Reading a minibinder interface with mannose-6-phosphate isomerase

A lone histidine, able both to hydrogen-bond and to offer a flat ring for packing, marked the loops of this binding site. The rest of the site included a helical stretch rich in leucine, alanine and valine. The target was a cupin-superfamily mannose-6-phosphate isomerase from Sphingomonadaceae, and the binder was a 92-residue minibinder. All structures and effects on binding described here were computed, not measured.

Target sequence: MAIFNKDMIDLANRNTLWQKEVYRDRKIQIVLMSIPAGEEIGMETHPADQTTFIVSGEAQVVIDGHSTKAGANHMVVVPKGSQHNVINKGSGDLKLFSVYAPPAEPEGAAFKTKEEAEEAEKGLLSKAADKVKEAVGR

Starting binder sequence: GKKTKKELRELMKANKQTMKELKELRDGLKELIVIKKAQHKEAEEAGDAEAAEEAWSPADAREMKEVLRALAQRYSAAEMAYRMARKELKAL

Computed backbone of the complex, before any changes:
């Protein structure tokens, strides 16, 4: 049985993808993100507890309407069901990783940009809608 | 700038329509899954492994799991946007 044992600071700093899954099992998921200057994840809610560790850069983290600053070596906990956003307030890329319990992001996610992730989801949903219409007439 | 009452009502209407569409898609997908699993079982019982795979494969199951997850997340986001707009409208 292989043990997941990685230098997360090195992985997150070297990551250039908007979103990259690096570990998944039935209980947890670990995802790297690189958020360009002037961008943000966007307000979300997950049916999972989330811990987000800031590796480099400056973030504004919003959780259930409460705002806090988070720089390198800060960790924030987002309880299951909480509304949250992560906003890059720095001038460079914001590097971070998140642990979800249970998994909450796409399996095998590897998206270069925010737009790519959004288009992949739209495509997936559109294809699903076509399949339903074809099979059950909706 | 702050949103007007008209803009807030339009946001509420748009998000409510999104919620309705996502729920309809979810319900349709659940119905489709039932149909496809029944076709798979029938082919399996007939000893036709190729037809069983064509009806419902492990790849189909993985894809559907991701679709349902994405639907749930989008529904939650729309519900929240609706509630935020309603709260803001009441404050005007």
């Amino acid at each position: 049985m292989a043990i997941f044992n990685k230098d997360m600071i090195d992985l997150a700093n070297r990551n250039t993808l908007w979103q990259k899954e690096v570990y998944r099992d039935r209980k947890i998921q670990i995802v790297l993100m690189s958020i360009p200057a002037g961008e943000e994840i966007g307000m979300e809610t997950h049916p999972a507890d989330q811990t987000t560790f800031i590796v480099s850069g400056e973030a504004q983290v919003v959780i259930d309407g409460h705002s806090t600053k988070a720089g390198a070596n800060h960790m924030v906990v987002v309880p299951k069901g909480s509304q949250h956003n992560v906003i890059n307030k720095g001038s460079g890329d914001l590097k971070l990783f998140s642990v979800y319990a249970p998994p909450a992001e796409p399996e095998g996610a590897a998206f270069k940009t925010k737009e790519e992730a959004e288009e992949a989801e739209k495509g997936l949903l559109s294809k699903a809608a076509d399949k339903v219409k074809e099979a059950v007439g909706r | 700038g702050k949103k007007t009452k008209k803009e807030l009502r339009e946001l509420m209407k748009a998000n409510k329509q999104t919620m309705k569409e996502l729920k309809e898609l979810r319900d349709g997908l659940k119905e489709l899954i039932v149909i496809k699993k029944a076709q798979h079982k029938e082919a399996e019982e007939a000893g036709d492994a190729e037809a069983a795979e064509e009806a419902w494969s492990p790849a189909d199951a993985r894809e559907m799991k991701e679709v349902l997850r994405a639907l749930a997340q989008r529904y939650s986001a729309a519900e929240m946007a609706y509630r935020m707009a309603r709260k803001e409208l009441k404050a005007l």

At the start, binder helix 1 laid Leu25, Leu29 and Leu32 against the target's helical stretch. Binder helix 3 touched that stretch too, and reached the target loops around His46 and Pro106. Each step made one or more replacements in the parent sequence, meaning the best design up to that point.

Q73F, placed in the starting sequence, left predicted binding about where it was. The binder's Gln73 had hydrogen-bonded to target His46 and the backbone of Ala104, whereas phenylalanine packed against both residues and Pro47. The new packing may have offset the lost hydrogen bonds. The parent sequence kept its glutamine.

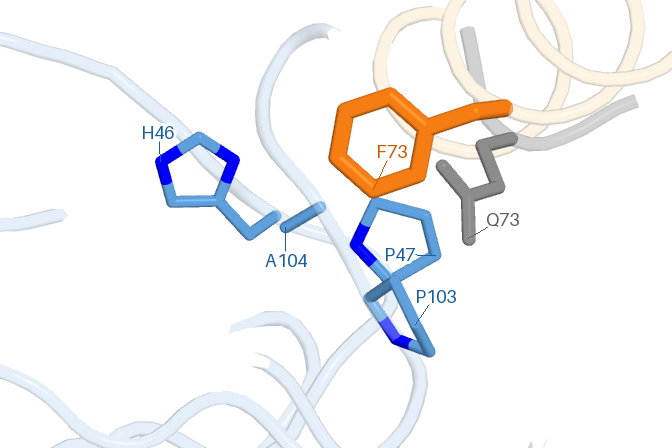
Q73F, with the old binder laid onto the new pose, showing the old side chain in gray, the new one in orange and target His46, Pro47, Pro103 and Ala104 in blue. These views use one predicted model apiece and draw its polar contacts as dashes; the text counts only contacts that most of the models share.

L25F gave a better predicted binder. In binder helix 1, Leu25 had rested on target Ala129 and Val132, while phenylalanine covered Leu125, Ala128 and Ala129. Small alanines leave room on a helix surface, and the broad ring probably filled that space more fully. Phe25 was carried forward.

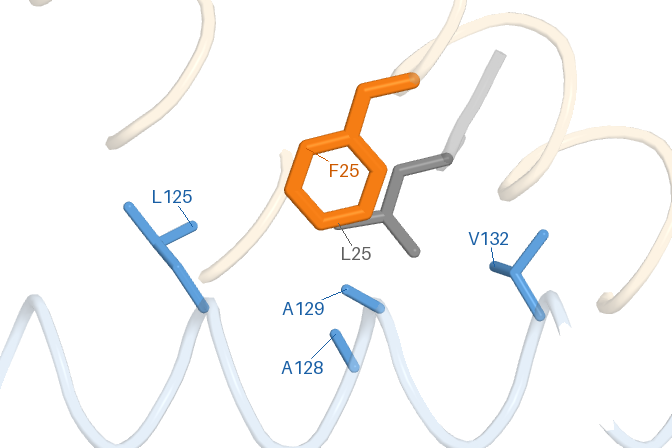
L25F beside target Leu125, Ala128, Ala129 and Val132.

The binder with F25Q was predicted to underperform the parent sequence by a wide margin. It could not be placed reliably on the target, so there were no new contacts to interpret. A polar amide was presumably a poor substitute for the ring on the target's nonpolar Leu125, Ala128 and Ala129. Phe25 stayed.

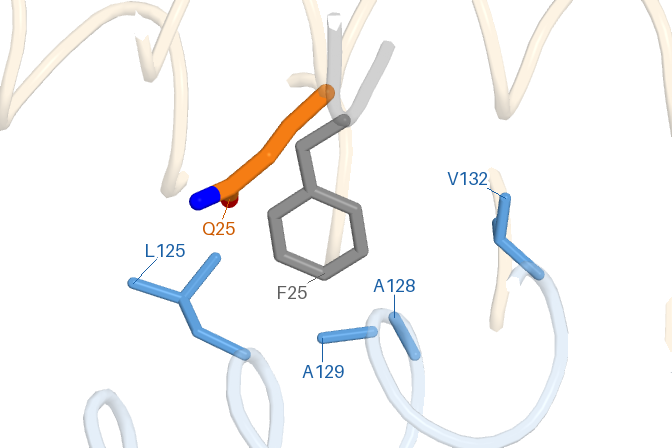
F25Q with target Leu125, Ala128, Ala129 and Val132.

L32Y/M80G left the design a far stronger binder in the predictions. In helix 1, Leu32 had touched target Lys131, and the larger tyrosine also reached Val132 and Ala135. In helix 3, glycine gave up most of Met80's contact with target Gln83. Wider aromatic packing was a plausible explanation, but neither replacement was tested alone, so neither could take the credit. Both entered the parent sequence.

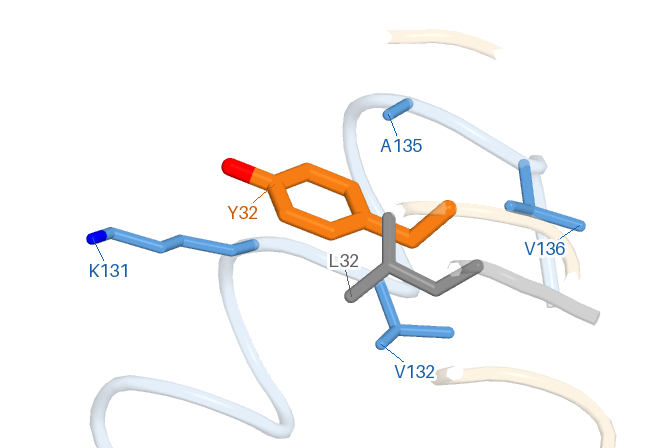
L32Y beside target Lys131, Val132, Ala135 and Val136.

Predicted affinity after F25Y was sharply reduced. Tyrosine hydrogen-bonded to the target backbone at Leu125 and Ala129, but of the phenylalanine's packing partners it kept only Ala129. Backbone groups within a helix are usually already paired, so the new bonds probably did little to repay the cost of burying a hydroxyl and disturbing the ring's fit. The replacement was dropped.

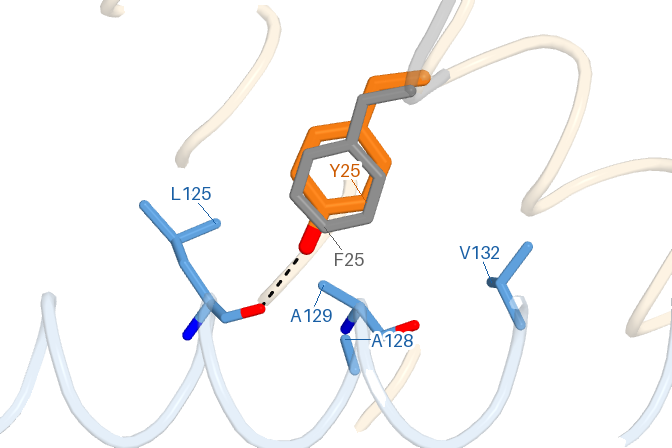
F25Y against target Leu125, Ala128, Ala129 and Val132.

Versus the current parent sequence, the Q73F variant was expected to be the weaker binder. Here the binder's Gln73 had simply leaned on target His46, and phenylalanine again met His46, Pro47 and Ala104. These contacts did not explain the decline, but the step showed that a replacement neutral in one background could be costly in another. Gln73 remained.

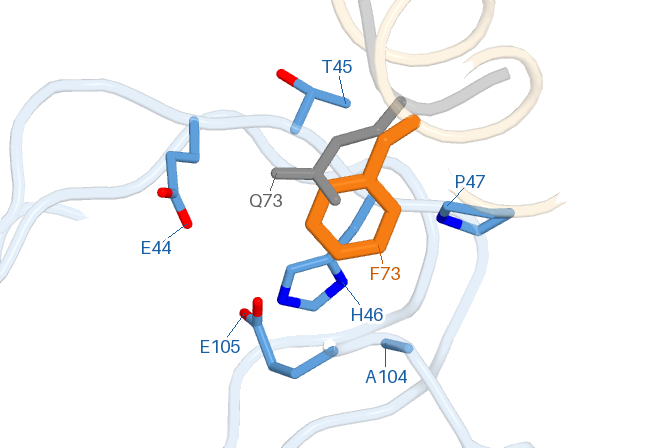
Q73F among target Glu44, Thr45, His46, Pro47, Ala104 and Glu105.

A77N, placed in the parent sequence, shifted modelled binding favorably. Ala77 in binder helix 3 had only grazed target Thr45 and Gln83. Asparagine hydrogen-bonded to the Thr45 backbone, and the binder's Gln73 regained its hydrogen bond to target His46. Loops often leave backbone groups free to pair, which may be why a short amide suited this spot. Asn77 was kept.

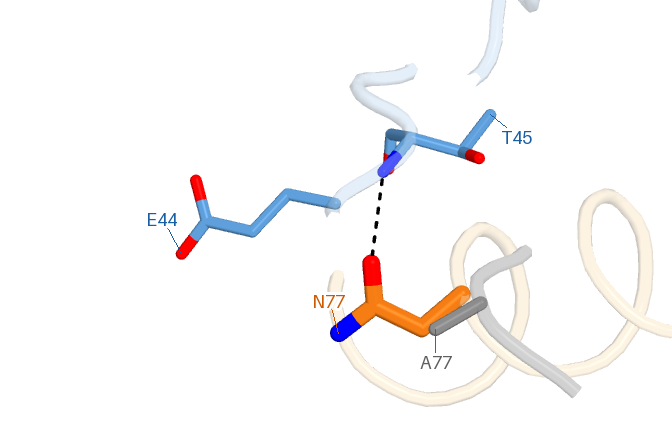
A77N beside target Glu44 and Thr45.

S76A brought essentially no change in predicted binding. Serine and alanine at this helix 3 position both sat against target Thr45, suggesting that the contact had no need of the hydroxyl. The parent sequence retained Ser76.

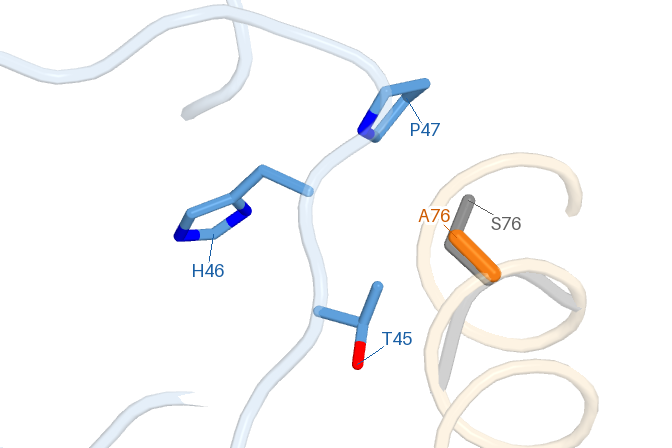
S76A near target Thr45, His46 and Pro47.

The binder with G28E roughly matched the parent sequence in computed binding. Gly28 in helix 1 had been at the fringe of target Val132, Val136 and Arg138, and glutamate merely brushed Val132. It formed no salt bridge with Arg138, so the added charge apparently went unused. Gly28 stayed.

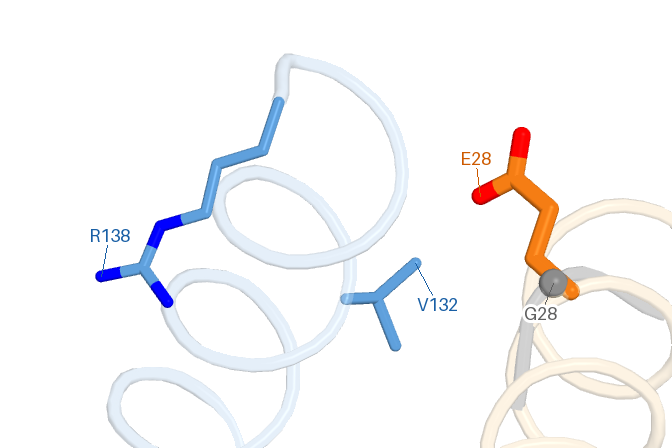
G28E with target Val132 and Arg138.

Y32Q/E66Y left the design a much weaker predicted binder. Glutamine at binder position 32 held on to target Ala135 but lost Lys131. In helix 3, Glu66 had hydrogen-bonded to the backbone of target Glu107, whereas tyrosine lay against Pro106 and Leu124. The binder's Arg69 also lost its packing against target Glu105 and Pro106. With both helices altered, this step could not apportion the loss. Neither replacement was kept.

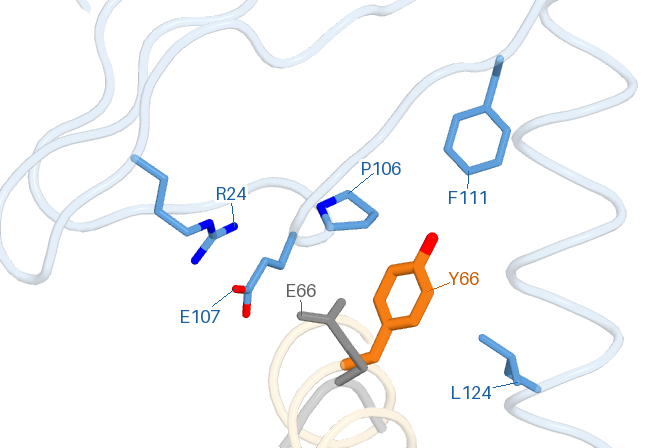
E66Y with target Arg24, Pro106, Glu107, Phe111 and Leu124.

Computed affinity after E66Y alone was greatly reduced, so this replacement was sufficient for a large loss. Tyrosine again traded the backbone hydrogen bond at target Glu107 for packing against Pro106 and Leu124, and the binder's Arg69 again came away from target Glu105 and Pro106. Glu66 had sat close to the like charge of Glu107, yet its hold on that loop seemingly outweighed any repulsion. The glutamate stayed.

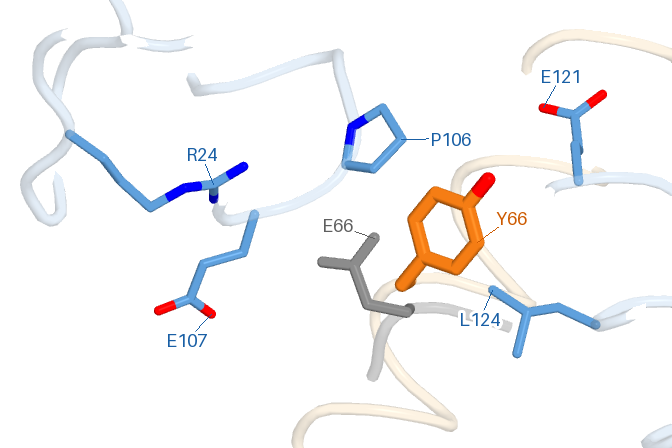
E66Y beside target Arg24, Pro106, Glu107, Glu121 and Leu124.

Versus the parent sequence, the Y32Q/A81G variant was predicted to be the weaker binder. Gln32 again lacked the tyrosine's contact with target Lys131, and the binder's Glu31 lost touch with target Val136. Position 81 in helix 3 scarcely reached target Gln83 as either residue. The missing ring was the likelier cause, although glycine can also destabilize a helix and the effects were not separated. The pair was set aside.

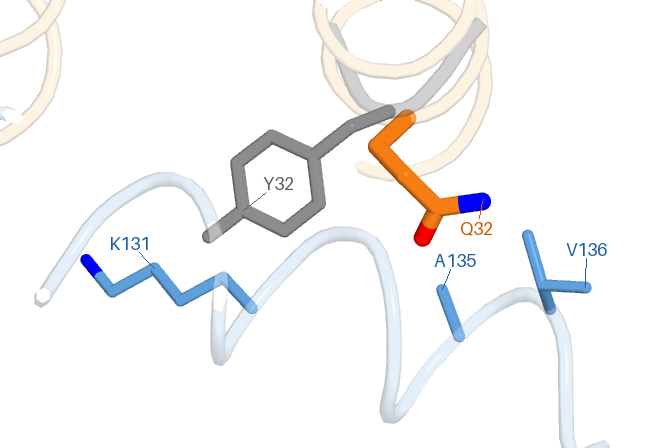
Y32Q near target Lys131, Ala135 and Val136.

F25A, introduced into the parent sequence, shifted predicted binding unfavorably. The ring had lain on target Ala128 and Ala129, whereas alanine made no lasting contact. The penalty was milder than those for glutamine and tyrosine in earlier backgrounds, suggesting that leaving this patch empty cost less than bringing a polar group to it. Phe25 was retained.

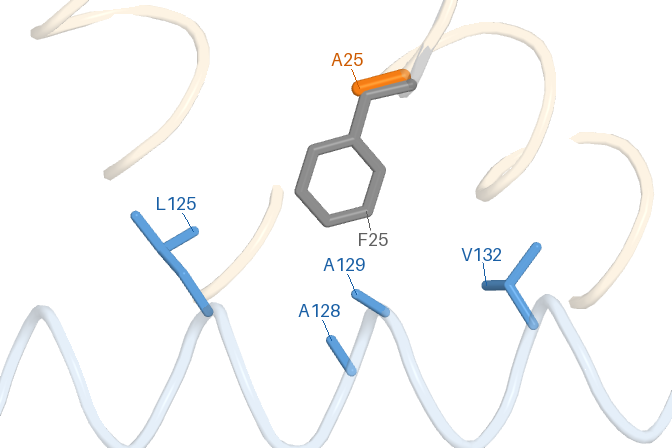
F25A facing target Leu125, Ala128, Ala129 and Val132.

L29V yielded a better binder in the model. Leu29 in helix 1 had pressed on target Val132, which the shorter valine hardly reached. Meanwhile the binder's Phe25, one turn away, recovered its contact with target Leu125. Trimming a neighbor may have let the ring settle more fully. Val29 joined the parent sequence.

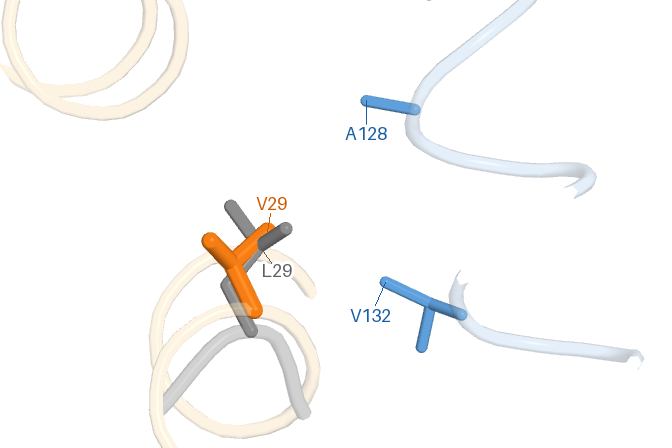
L29V beside target Ala128 and Val132.

The binder with I35L/Q73F was predicted to bind about as well as the parent sequence. In helix 1, position 35 moved its contact from target Val136 to Ala135. Phe73 exchanged the glutamine's hydrogen bonds to target His46 and the Thr45 backbone for packing against Glu44 and His46. The replacements could each have been neutral or could have cancelled out, and neither was carried forward.

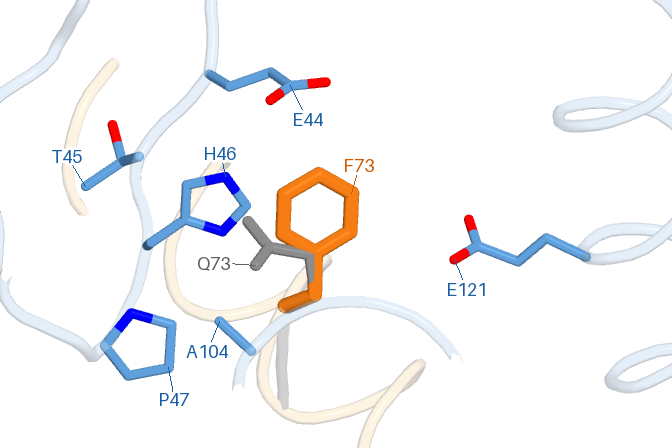
Q73F with target Glu44, Thr45, His46, Pro47, Ala104 and Glu121.

R62K left the design an about equally good predicted binder. Arg62 in helix 3 had made no persistent contact, and lysine only skimmed target Glu107. Swapping positive side chains at the edge of the interface probably changed little for the target. Arg62 stayed.

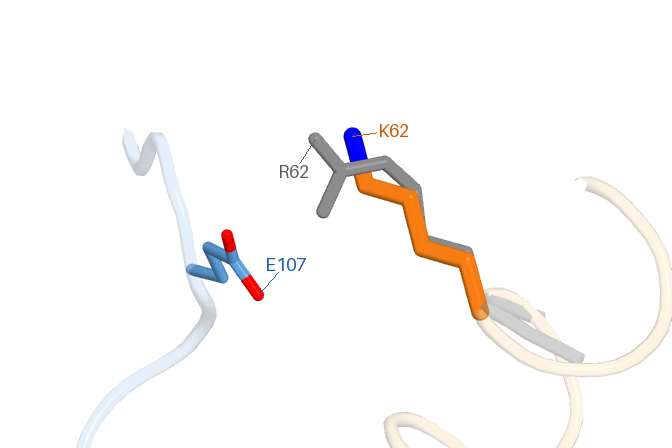
R62K near target Glu107.

The best design overall was the one reached with L29V, carrying L25F/L29V/L32Y/A77N/M80G. It was predicted to bind far better than the start, and its interface was modelled with confidence.

Final binder sequence: GKKTKKELRELMKANKQTMKELKEFRDGVKEYIVIKKAQHKEAEEAGDAEAAEEAWSPADAREMKEVLRALAQRYSNAEGAYRMARKELKAL

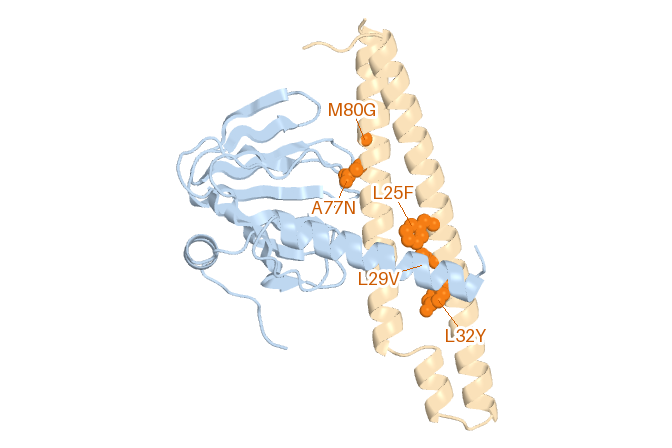
The whole final complex, with the target in pale blue, the binder in pale orange and the side chains that differ from the start as orange spheres.

Along the target's helical stretch, the predictions favored well-fitted nonpolar packing. Binder position 25 did best with phenylalanine over target Leu125, Ala128 and Ala129, and neighboring position 29 did better with valine than leucine. Tyrosine at 32, spanning target Lys131, Val132 and Ala135, was favored together with glycine at 80. The binder's Val67, Ala70 and Leu71 added packing, and its Glu63 and Arg74 formed salt bridges with target Lys131 and Glu121 respectively, though none of these was varied.

At the target's loops, the predictions favored hydrogen-bonding side chains on the binder: glutamate at 66 for the Glu107 backbone, asparagine at 77 for the Thr45 backbone, and glutamine at 73 for His46, where phenylalanine never brought a gain. The replacements tried at binder positions 28, 62 and 76 made little difference. The choices to avoid, by these predictions, were a polar group or a very small side chain at 25, tyrosine in place of Glu66 and, less certainly, loss of the ring at 32.